# Reading a Nanobody Interface on Thioredoxin, One Mutation at a Time

## The surface being covered

The patch of target covered here is mostly greasy: a helix end and the loop after it, offering methionine, valine and leucine side chains, with the tryptophan loop beside the active site at one edge and a more polar strand at another. The target is thioredoxin from Leptolinea, and the binder is a nanobody, a single antibody domain with three variable loops (CDR1, CDR2 and CDR3). Thioredoxins are small redox proteins that work through a pair of active-site cysteines.

Target sequence: MSNVQFLQSADYAKKVEKSTRPVILDFGAEWCSPCKRLSPILENLAAEWTGKVDVFSVDADSSSDLVMRYGVMSLPTLVLIKSGKEVTRVVGLQNKEKLIAHFTPHL

Starting binder: EVQLVESGGGLVQPGGSLRLSCAASGGTLSNSLVGWFRQAPGKEREFVAAIDTKKGSTAYADSVKGRFTISADNSKNTAYLQMNSLKPEDTAVYYCAKRSLYFPADWGQGTLVTVSS

Computed backbone of the complex, before any changes:
Amino acid sequence: MSNVQFLQSADYAKKVEKSTRPVILDFGAEWCSPCKRLSPILENLAAEWTGKVDVFSVDADSSSDLVMRYGVMSLPTLVLIKSGKEVTRVVGLQNKEKLIAHFTPHL
Amino acid sequence: EVQLVESGGGLVQPGGSLRLSCAASGGTLSNSLVGWFRQAPGKEREFVAAIDTKKGSTAYADSVKGRFTISADNSKNTAYLQMNSLKPEDTAVYYCAKRSLYFPADWGQGTLVTVSS
């Protein structure tokens, strides 16, 4: 079972907006080579953050409403959300250590 | 590659208004996603507003909803951010960006907005 599940737009309210935990949305696409390189890094992070942070993938091609809502200008983009509000983001491919350093202060 | 130039920043009193412009050259803003971002001293760059220049649909950060309006004029290859009811916390350098699916987004150099008595 993947630690990073796809988020459908219909699930946004329950799984993100009304969530009591921090949520990271990984905006990507199947044609996005850097997104594919980020995937295994995020699987590792999601496993380490089990019970603390929910991590979802968002397909930028099929979830245009979420892309607009968060102003996602390039892929990949990771958005950290708490109580339905964006707290911080990371744009582009980054290694695990940089992602931990960036997100941990906001968790 | 599209070059983006922001203008319209300046000093304004709380409650005042400013209109920012983002003029594009070397490419077009039509049929794309264009956004405004801002960065206050010591803080990360944050999303402000976006417009889909093909569909005309818009989105706003919660902190600016009802106060800011993004628009675009495709005939002038320019996007705009109308900022009303400005607050001191709106003080930042404002950047325009154009979506690029294969490469980093195109960014302008920024225009400073200061909201102060």

Residues are numbered sequentially along each chain shown, not by an antibody scheme. Every structure and every binding change below is computed, not measured: the changes follow how a structure prediction model rates each variant's interface.

In the starting model, two target methionines take much of the contact. Met68, on the helix, meets the binder's Leu33 (CDR1), Asp52 and Ala59 (both CDR2). Met73, in the loop, meets Leu33, the framework residue Phe37, and Arg99 and Ala105 from CDR3; the backbone of the binder's Ser100 also hydrogen-bonds to the backbone of Met73. Further out, the binder's Phe47 lies against target Tyr70 and Gly71, Glu44 hydrogen-bonds to Thr88, and Asp62 forms a salt bridge with Lys85.

Each variant is compared with the running best, which at first is the starting design. Try a guess before reading each answer.

## Small residues facing the methionines

How would you characterise the predicted binding outcome of A50G? Impaired binding, by a large margin, so the starting design remains the running best. Ala50 sits in CDR2 and makes only light contact with target Met68 and Met73. With glycine there, the model no longer settles on a placement it trusts, so no new contacts can be read. Losing a small nonpolar side chain beside two methionines may be part of the reason, though such a light contact hardly explains so large a drop.

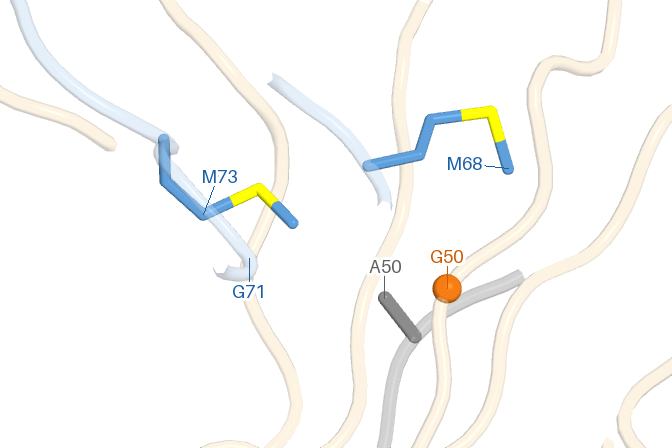
Close-up of A50G, with the old side chain in gray, the new one in orange and target residues Met68, Gly71 and Met73 in blue. In every panel, a dashed line is a polar contact in that particular model; some don't hold up in repeat predictions, and the text doesn't count them.

What does A105I do to the binding strength of this binder? Predicted binding strength decreases greatly, and the running best stands. Ala105, near the end of CDR3, rests against target Met73. The isoleucine variant has no reliable placement. Isoleucine is just as nonpolar as alanine but larger, so the likely problem is room, not polarity.

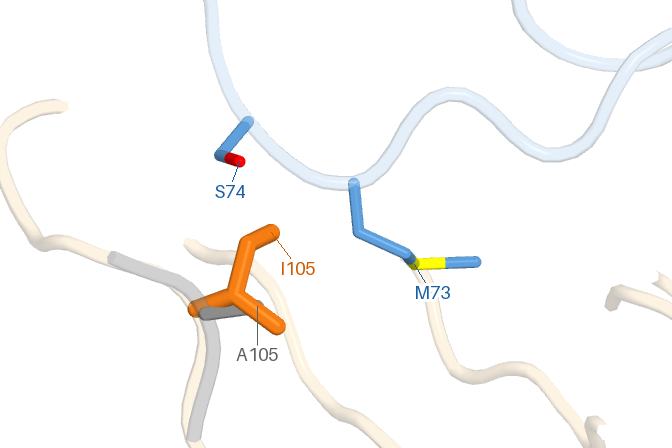
Close-up of A105I, laid onto the earlier design's pose, with target residues Met73 and Ser74.

## The tip of CDR3

Should F103I be considered a gain-of-binding variant? No, it is predicted to lose binding, and heavily; the running best is unchanged. Phe103 is at the tip of CDR3, where it only grazes target Ser74. The isoleucine version cannot be placed with any certainty. With so little contact to lose, the old interface doesn't explain the size of the fall.

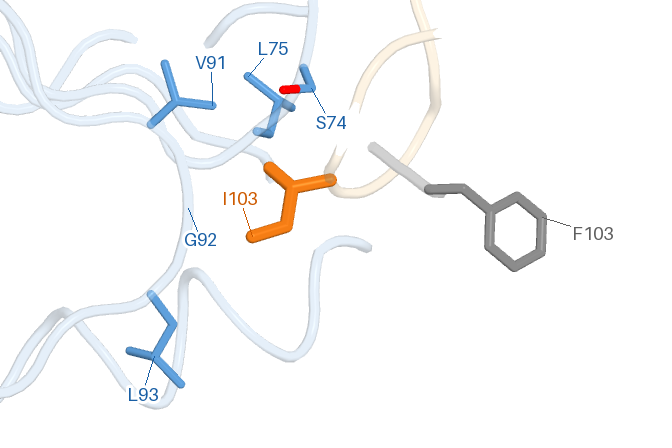
Close-up of F103I, laid onto the earlier design's pose, with target residues Ser74, Leu75, Val91, Gly92 and Leu93.

What's the predicted binding outcome of Y102N? A reduction, clear but less severe than the ones above, so the mutation is dropped. Tyr102 is the neighbour of Phe103 and lightly touches target Trp31. Asparagine swaps an aromatic side chain for a small polar one, and the model loses its firm placement. The lost aromatic contact might contribute, but it was slight to begin with, and the cause stays open.

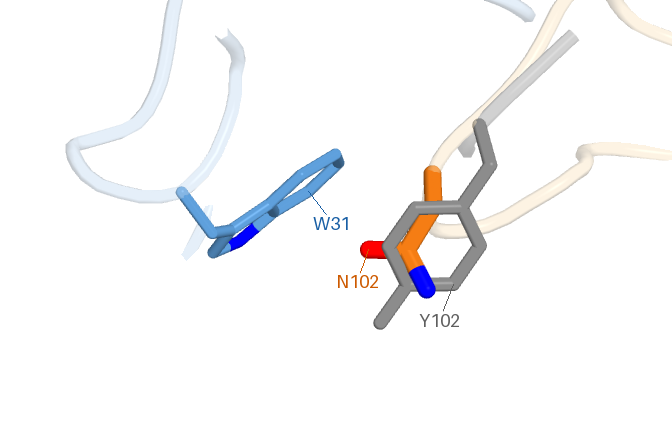
Close-up of Y102N, with target residue Trp31.

## CDR1 at the methionines, and the CDR3 proline

How would you characterise the predicted binding outcome of L33R? Strongly impaired binding; the running best holds. Leu33, in CDR1, lies against both target Met68 and Met73. With arginine there, no dependable placement remains. The probable reason is charge: a long, positively charged side chain replaces a nonpolar one where the target offers nonpolar surface.

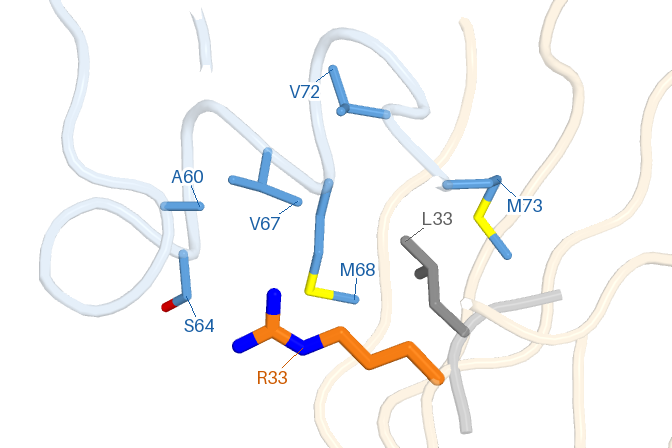
Close-up of L33R, with target residues Ala60, Ser64, Val67, Met68, Val72 and Met73.

What does P104G do to the binding strength? Predicted binding strength increases, and P104G becomes the new running best. Pro104 only skims target Ser74; Gly104 skims Ser74 and Met73, which is little different. The larger change is next door, where the binder's Phe103 now lies against target Trp31 and its backbone hydrogen-bonds to the backbone of Leu75. Replacing a rigid proline with flexible glycine plausibly lets the loop tip adopt this arrangement.

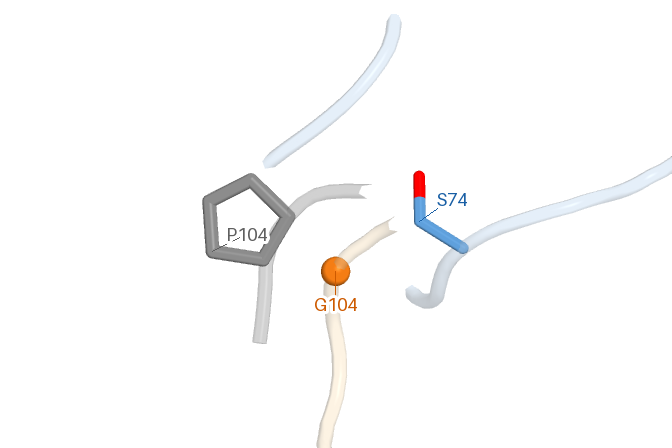
Close-up of P104G, with target residue Ser74.

## The edge of CDR2 and the tryptophan loop

Should A59H+A97S, made on the P104G design, be considered a gain-of-binding variant? No, it is predicted to lose binding by a wide margin, and neither mutation is kept. Ala59, in CDR2, sits against target Met68, while Ala97, at the start of CDR3, lightly touches Met73. Afterwards neither position has a trustworthy contact. Both mutations bring polarity to nonpolar surroundings, and histidine also adds bulk, but the pair was modelled together, so the loss can't be assigned to either one.

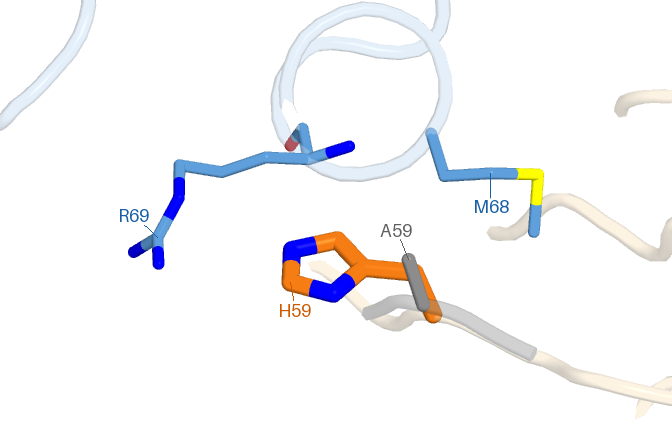
Close-up of A59H, with target residues Met68 and Arg69.

What's the predicted binding outcome of Y102G? An improvement, and the mutation joins P104G in the running best. Here the tyrosine near target Trp31 gives way to glycine, which still touches Trp31 lightly. The direct contact barely changes, so it doesn't account for the gain. One inference is that this spot does better with no side chain and a more flexible backbone than with either tyrosine or asparagine.

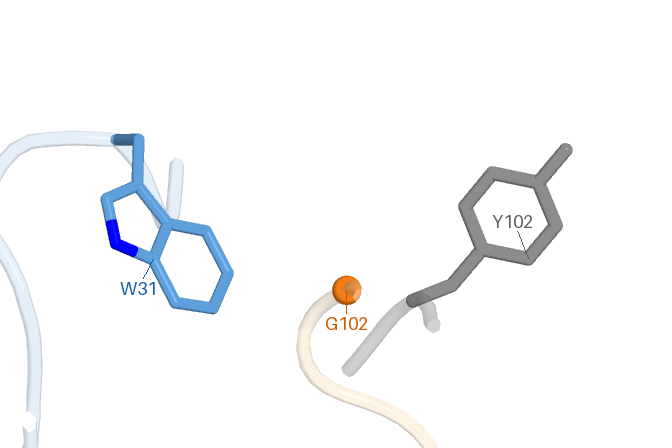
Close-up of Y102G, with target residue Trp31.

## The glycine in CDR1

How would you characterise the predicted binding outcome of L33Y+G35D? Badly impaired binding, leaving the running best as it was. Leu33 still lies against target Met68 and Met73, and Gly35, also in CDR1, just touches Met73. The double variant has no settled placement. Tyrosine adds bulk and a polar hydroxyl, and aspartate puts a negative charge near a methionine; either could hurt, and the pair doesn't show which does.

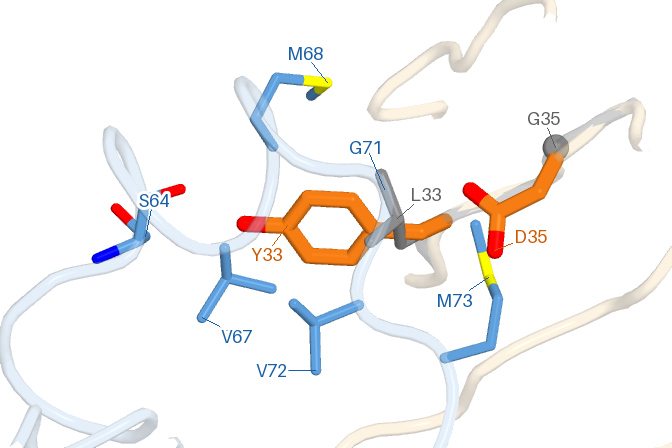
Close-up of L33Y and G35D, laid onto the earlier design's pose, with target residues Ser64, Val67, Met68, Gly71, Val72 and Met73.

What does G35Y+G102L do to the binding strength? Predicted binding strength drops sharply, and both glycines stay. Gly35 touches target Met73 and Gly102 touches Trp31, each only lightly. With tyrosine and leucine in their places, the model finds no placement it can stand behind. Both mutations put a sizeable side chain where there was none, so crowding is a fair guess, with the blame undivided.

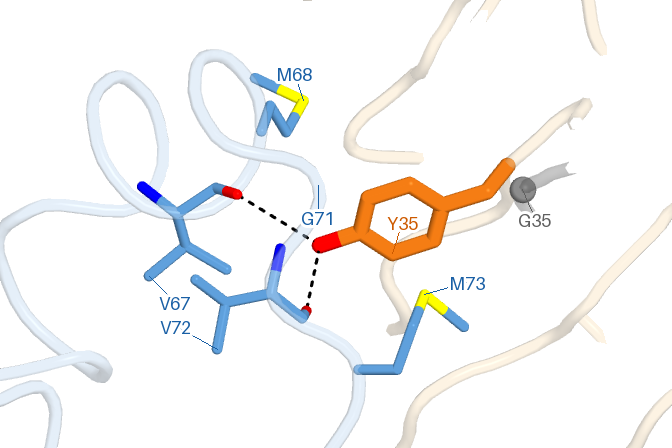
Close-up of G35Y, with target residues Val67, Met68, Gly71, Val72 and Met73.

## CDR3 again, from the tip to its far end

Should F103A be considered a gain-of-binding variant? No, predicted binding is neutral, and the running best keeps its phenylalanine. In this design Phe103 lies against target Trp31, Cys32, Pro34 and Leu75, and its backbone hydrogen-bonds to the backbone of Leu75. Alanine keeps that hydrogen bond and the contact with Leu75 but gives up the other three. The retained backbone bond may be what steadies the tip; the ring's extra contacts seem to add little to the prediction.

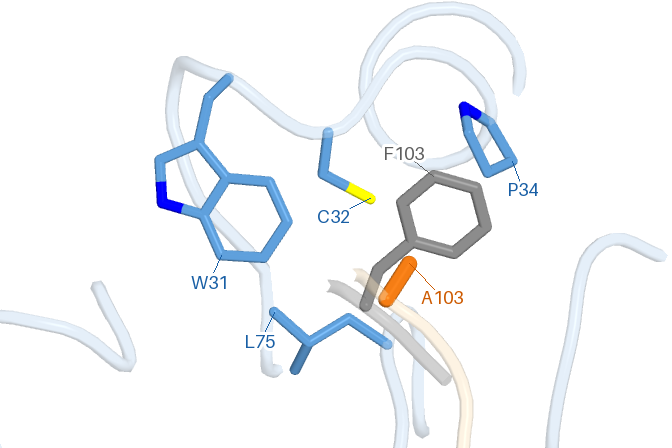
Close-up of F103A, with target residues Trp31, Cys32, Pro34 and Leu75.

What's the predicted binding outcome of A105Y? A large reduction, so alanine stays. Ala105 rests against target Met73, as it did at the start, and the tyrosine variant has no reliable placement. As with isoleucine at this position, the new side chain is much larger than alanine, which again suggests tight quarters.

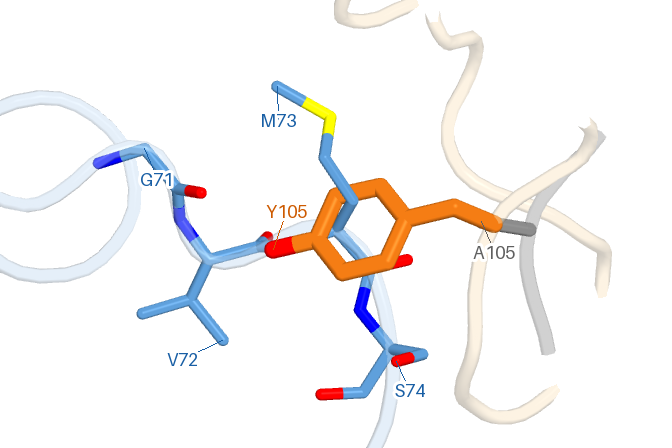
Close-up of A105Y, laid onto the earlier design's pose, with target residues Gly71, Val72, Met73 and Ser74.

## Around Met73, from CDR1 and CDR3

How would you characterise the predicted binding outcome of L33M+K54G? Improved binding, and both mutations enter the running best. Leu33 touched target Met68 and Met73; Met33 keeps both and adds Val67 and Gly71. Position 54, in CDR2, has no steady contact with the target before or after. Methionine is nonpolar, long and flexible, which suits a greasy surface, but K54G was never modelled alone, so its share is unknown.

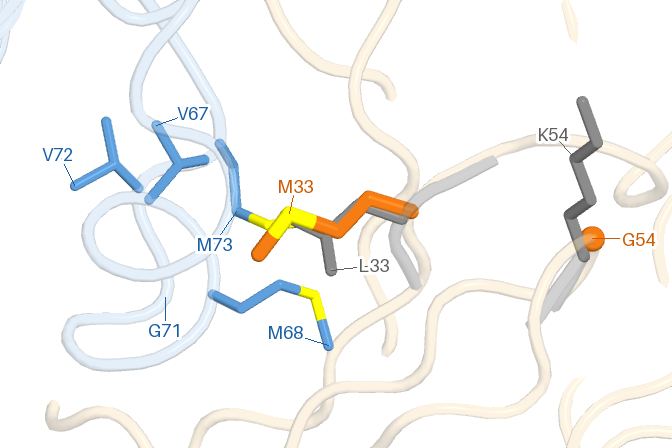
Close-up of L33M and K54G, with target residues Val67, Met68, Gly71, Val72 and Met73.

What does R99W do to the binding strength? Predicted binding strength falls steeply, and arginine is kept. Arg99, in CDR3, lies against target Met73. Trp99 does too, and its side chain also hydrogen-bonds to the backbone of Val72. But the whole pose shifts: the binder's Leu101 picks up Trp31, Met73 and Ser74, while Met33 loses Val67, Gly71 and Met73. The bulk of tryptophan probably forces the move, and the new contacts don't make up for it.

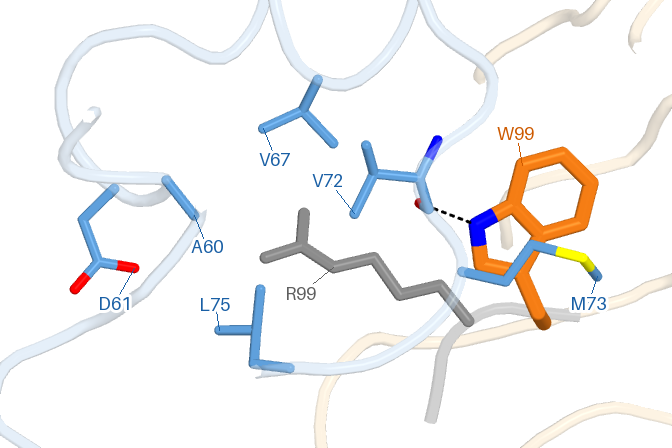
Close-up of R99W, with target residues Ala60, Asp61, Val67, Val72, Met73 and Leu75.

## CDR2 over Met68

Should I51V be considered a gain-of-binding variant? No, predicted binding is essentially unchanged, and the running best stays as it is. Ile51, in CDR2, lightly touches target Met68, and so does Val51. The two side chains are alike in shape and polarity, so a neutral result is unsurprising.

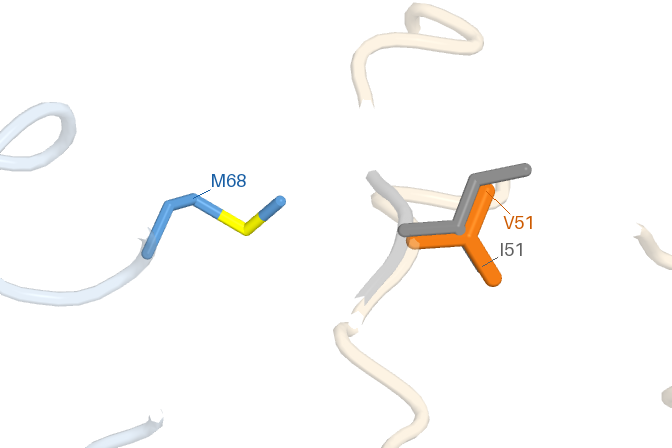
Close-up of I51V, with target residue Met68.

What's the predicted binding outcome of I51L+G102N? A reduction, and neither mutation is carried forward. Leu51 still touches target Met68 lightly, and Asn102 still touches Trp31. The differences lie elsewhere: the binder's Phe103 trades Cys32 and Pro34 for Ala60 and Val67, Ala59 gains Arg69, and Ala97 loses Met73. Asparagine at 102 also accompanied a loss when it replaced tyrosine, which makes it the likelier culprit, though this pair alone can't prove it.

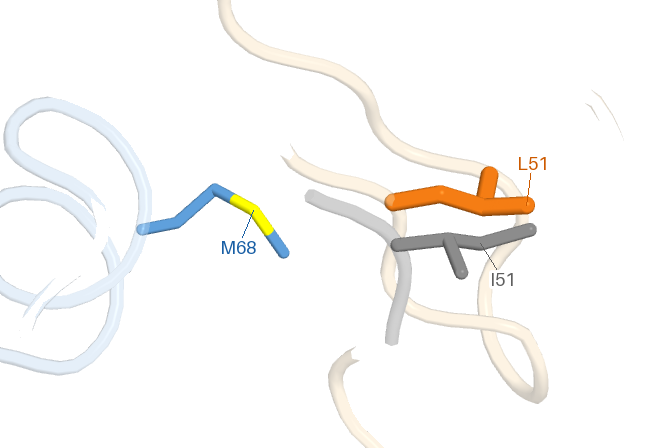
Close-up of I51L, with target residue Met68.

How would you characterise the predicted binding outcome of V34I+A50Y? Severely impaired binding; the running best is untouched. Val34, in CDR1, brushes target Met73, and Ala50 now sits firmly against Met68. The double variant loses any dependable placement. Tyrosine is far bulkier than alanine and isoleucine only slightly bigger than valine, so A50Y is the more likely cause, but the two aren't separated.

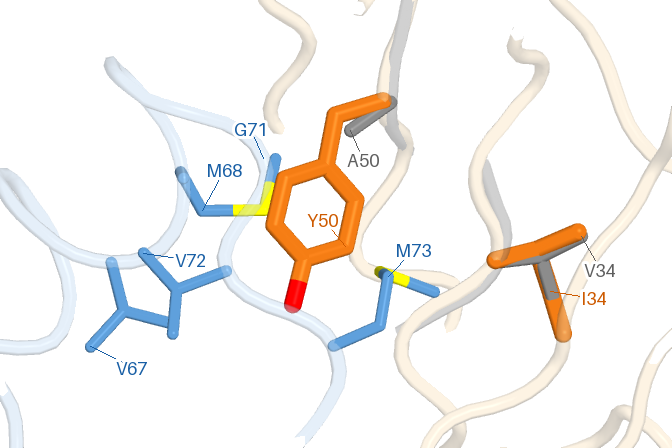
Close-up of V34I and A50Y, laid onto the earlier design's pose, with target residues Val67, Met68, Gly71, Val72 and Met73.

What does T58P+A59G do to the binding strength? Predicted binding strength decreases, and both mutations are left out. Position 58 touches target Met68 lightly with either residue. Ala59 lies against Met68, but Gly59 only grazes it, and elsewhere Ala97 loses Met73 and Phe103 loses Leu75. A missing methyl group at 59 fits the weaker contact, yet the proline may matter too.

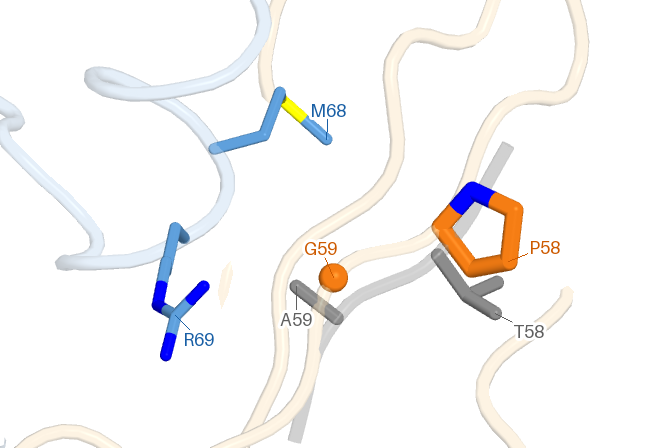
Close-up of T58P and A59G, with target residues Met68 and Arg69.

## What this target wants from a binder

The overall best is the running best that carries P104G, Y102G, L33M and K54G. Its predicted binding is far stronger than the starting design's.

Final binder: EVQLVESGGGLVQPGGSLRLSCAASGGTLSNSMVGWFRQAPGKEREFVAAIDTGKGSTAYADSVKGRFTISADNSKNTAYLQMNSLKPEDTAVYYCAKRSLGFGADWGQGTLVTVSS

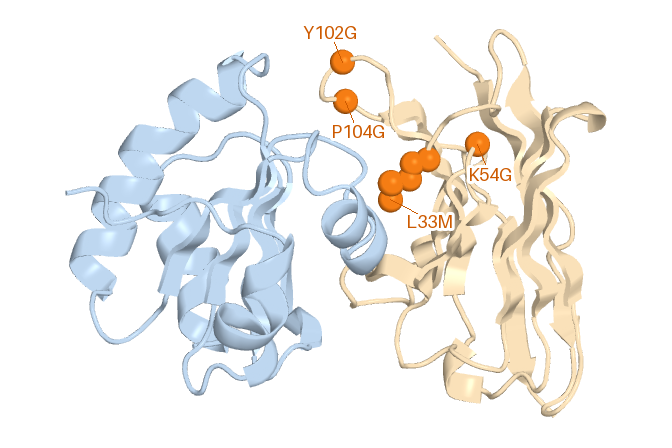
The whole final complex, with the target in pale blue, the binder in pale orange and the side chains that differ from the start as orange spheres.

The predictions favor a binder that meets target Met68 and Met73 with closely fitted, mostly nonpolar residues. Position 33 in CDR1 is central. It wants a flexible nonpolar side chain: leucine serves and methionine reaches further, though methionine's gain came together with K54G. Arginine there is best avoided, and tyrosine looks poor, with the caution that it was paired with G35D.

Alanine is the residue to keep at 50, 59 and 105. At 105, two larger side chains each fail alone. At 50, glycine fails alone and tyrosine fails in a pair, so both less and more than alanine look unfavorable. At 59, histidine and glycine both appear in losing pairs, which is weaker evidence pointing the same way. Gly35 is also best left alone, since both of its replacements came in pairs that lost heavily.

The CDR3 tip, near target Trp31 and Leu75, favors glycine at 102 and 104. Asparagine at 102 accompanies a loss both times, once alone, and leucine does so in a pair. Position 103 is harder to read: isoleucine did badly in the starting loop, while alanine was neutral in the glycine-bearing one. Its backbone bond to Leu75 looks more important than its ring. Arg99 should stay, as tryptophan there shifts the whole pose, while position 51 tolerates valine in place of isoleucine.

Phe37 and Phe47, against Met73 and the Tyr70–Gly71 stretch, and Glu44, bonded to Thr88, keep their contacts in the final model. None of them was varied, so they are sensible to retain but untested. The broader lesson is to match the nonpolar surface without crowding it, and to judge a mutation by what it does to the whole pose, since a new contact can come at the cost of several old ones.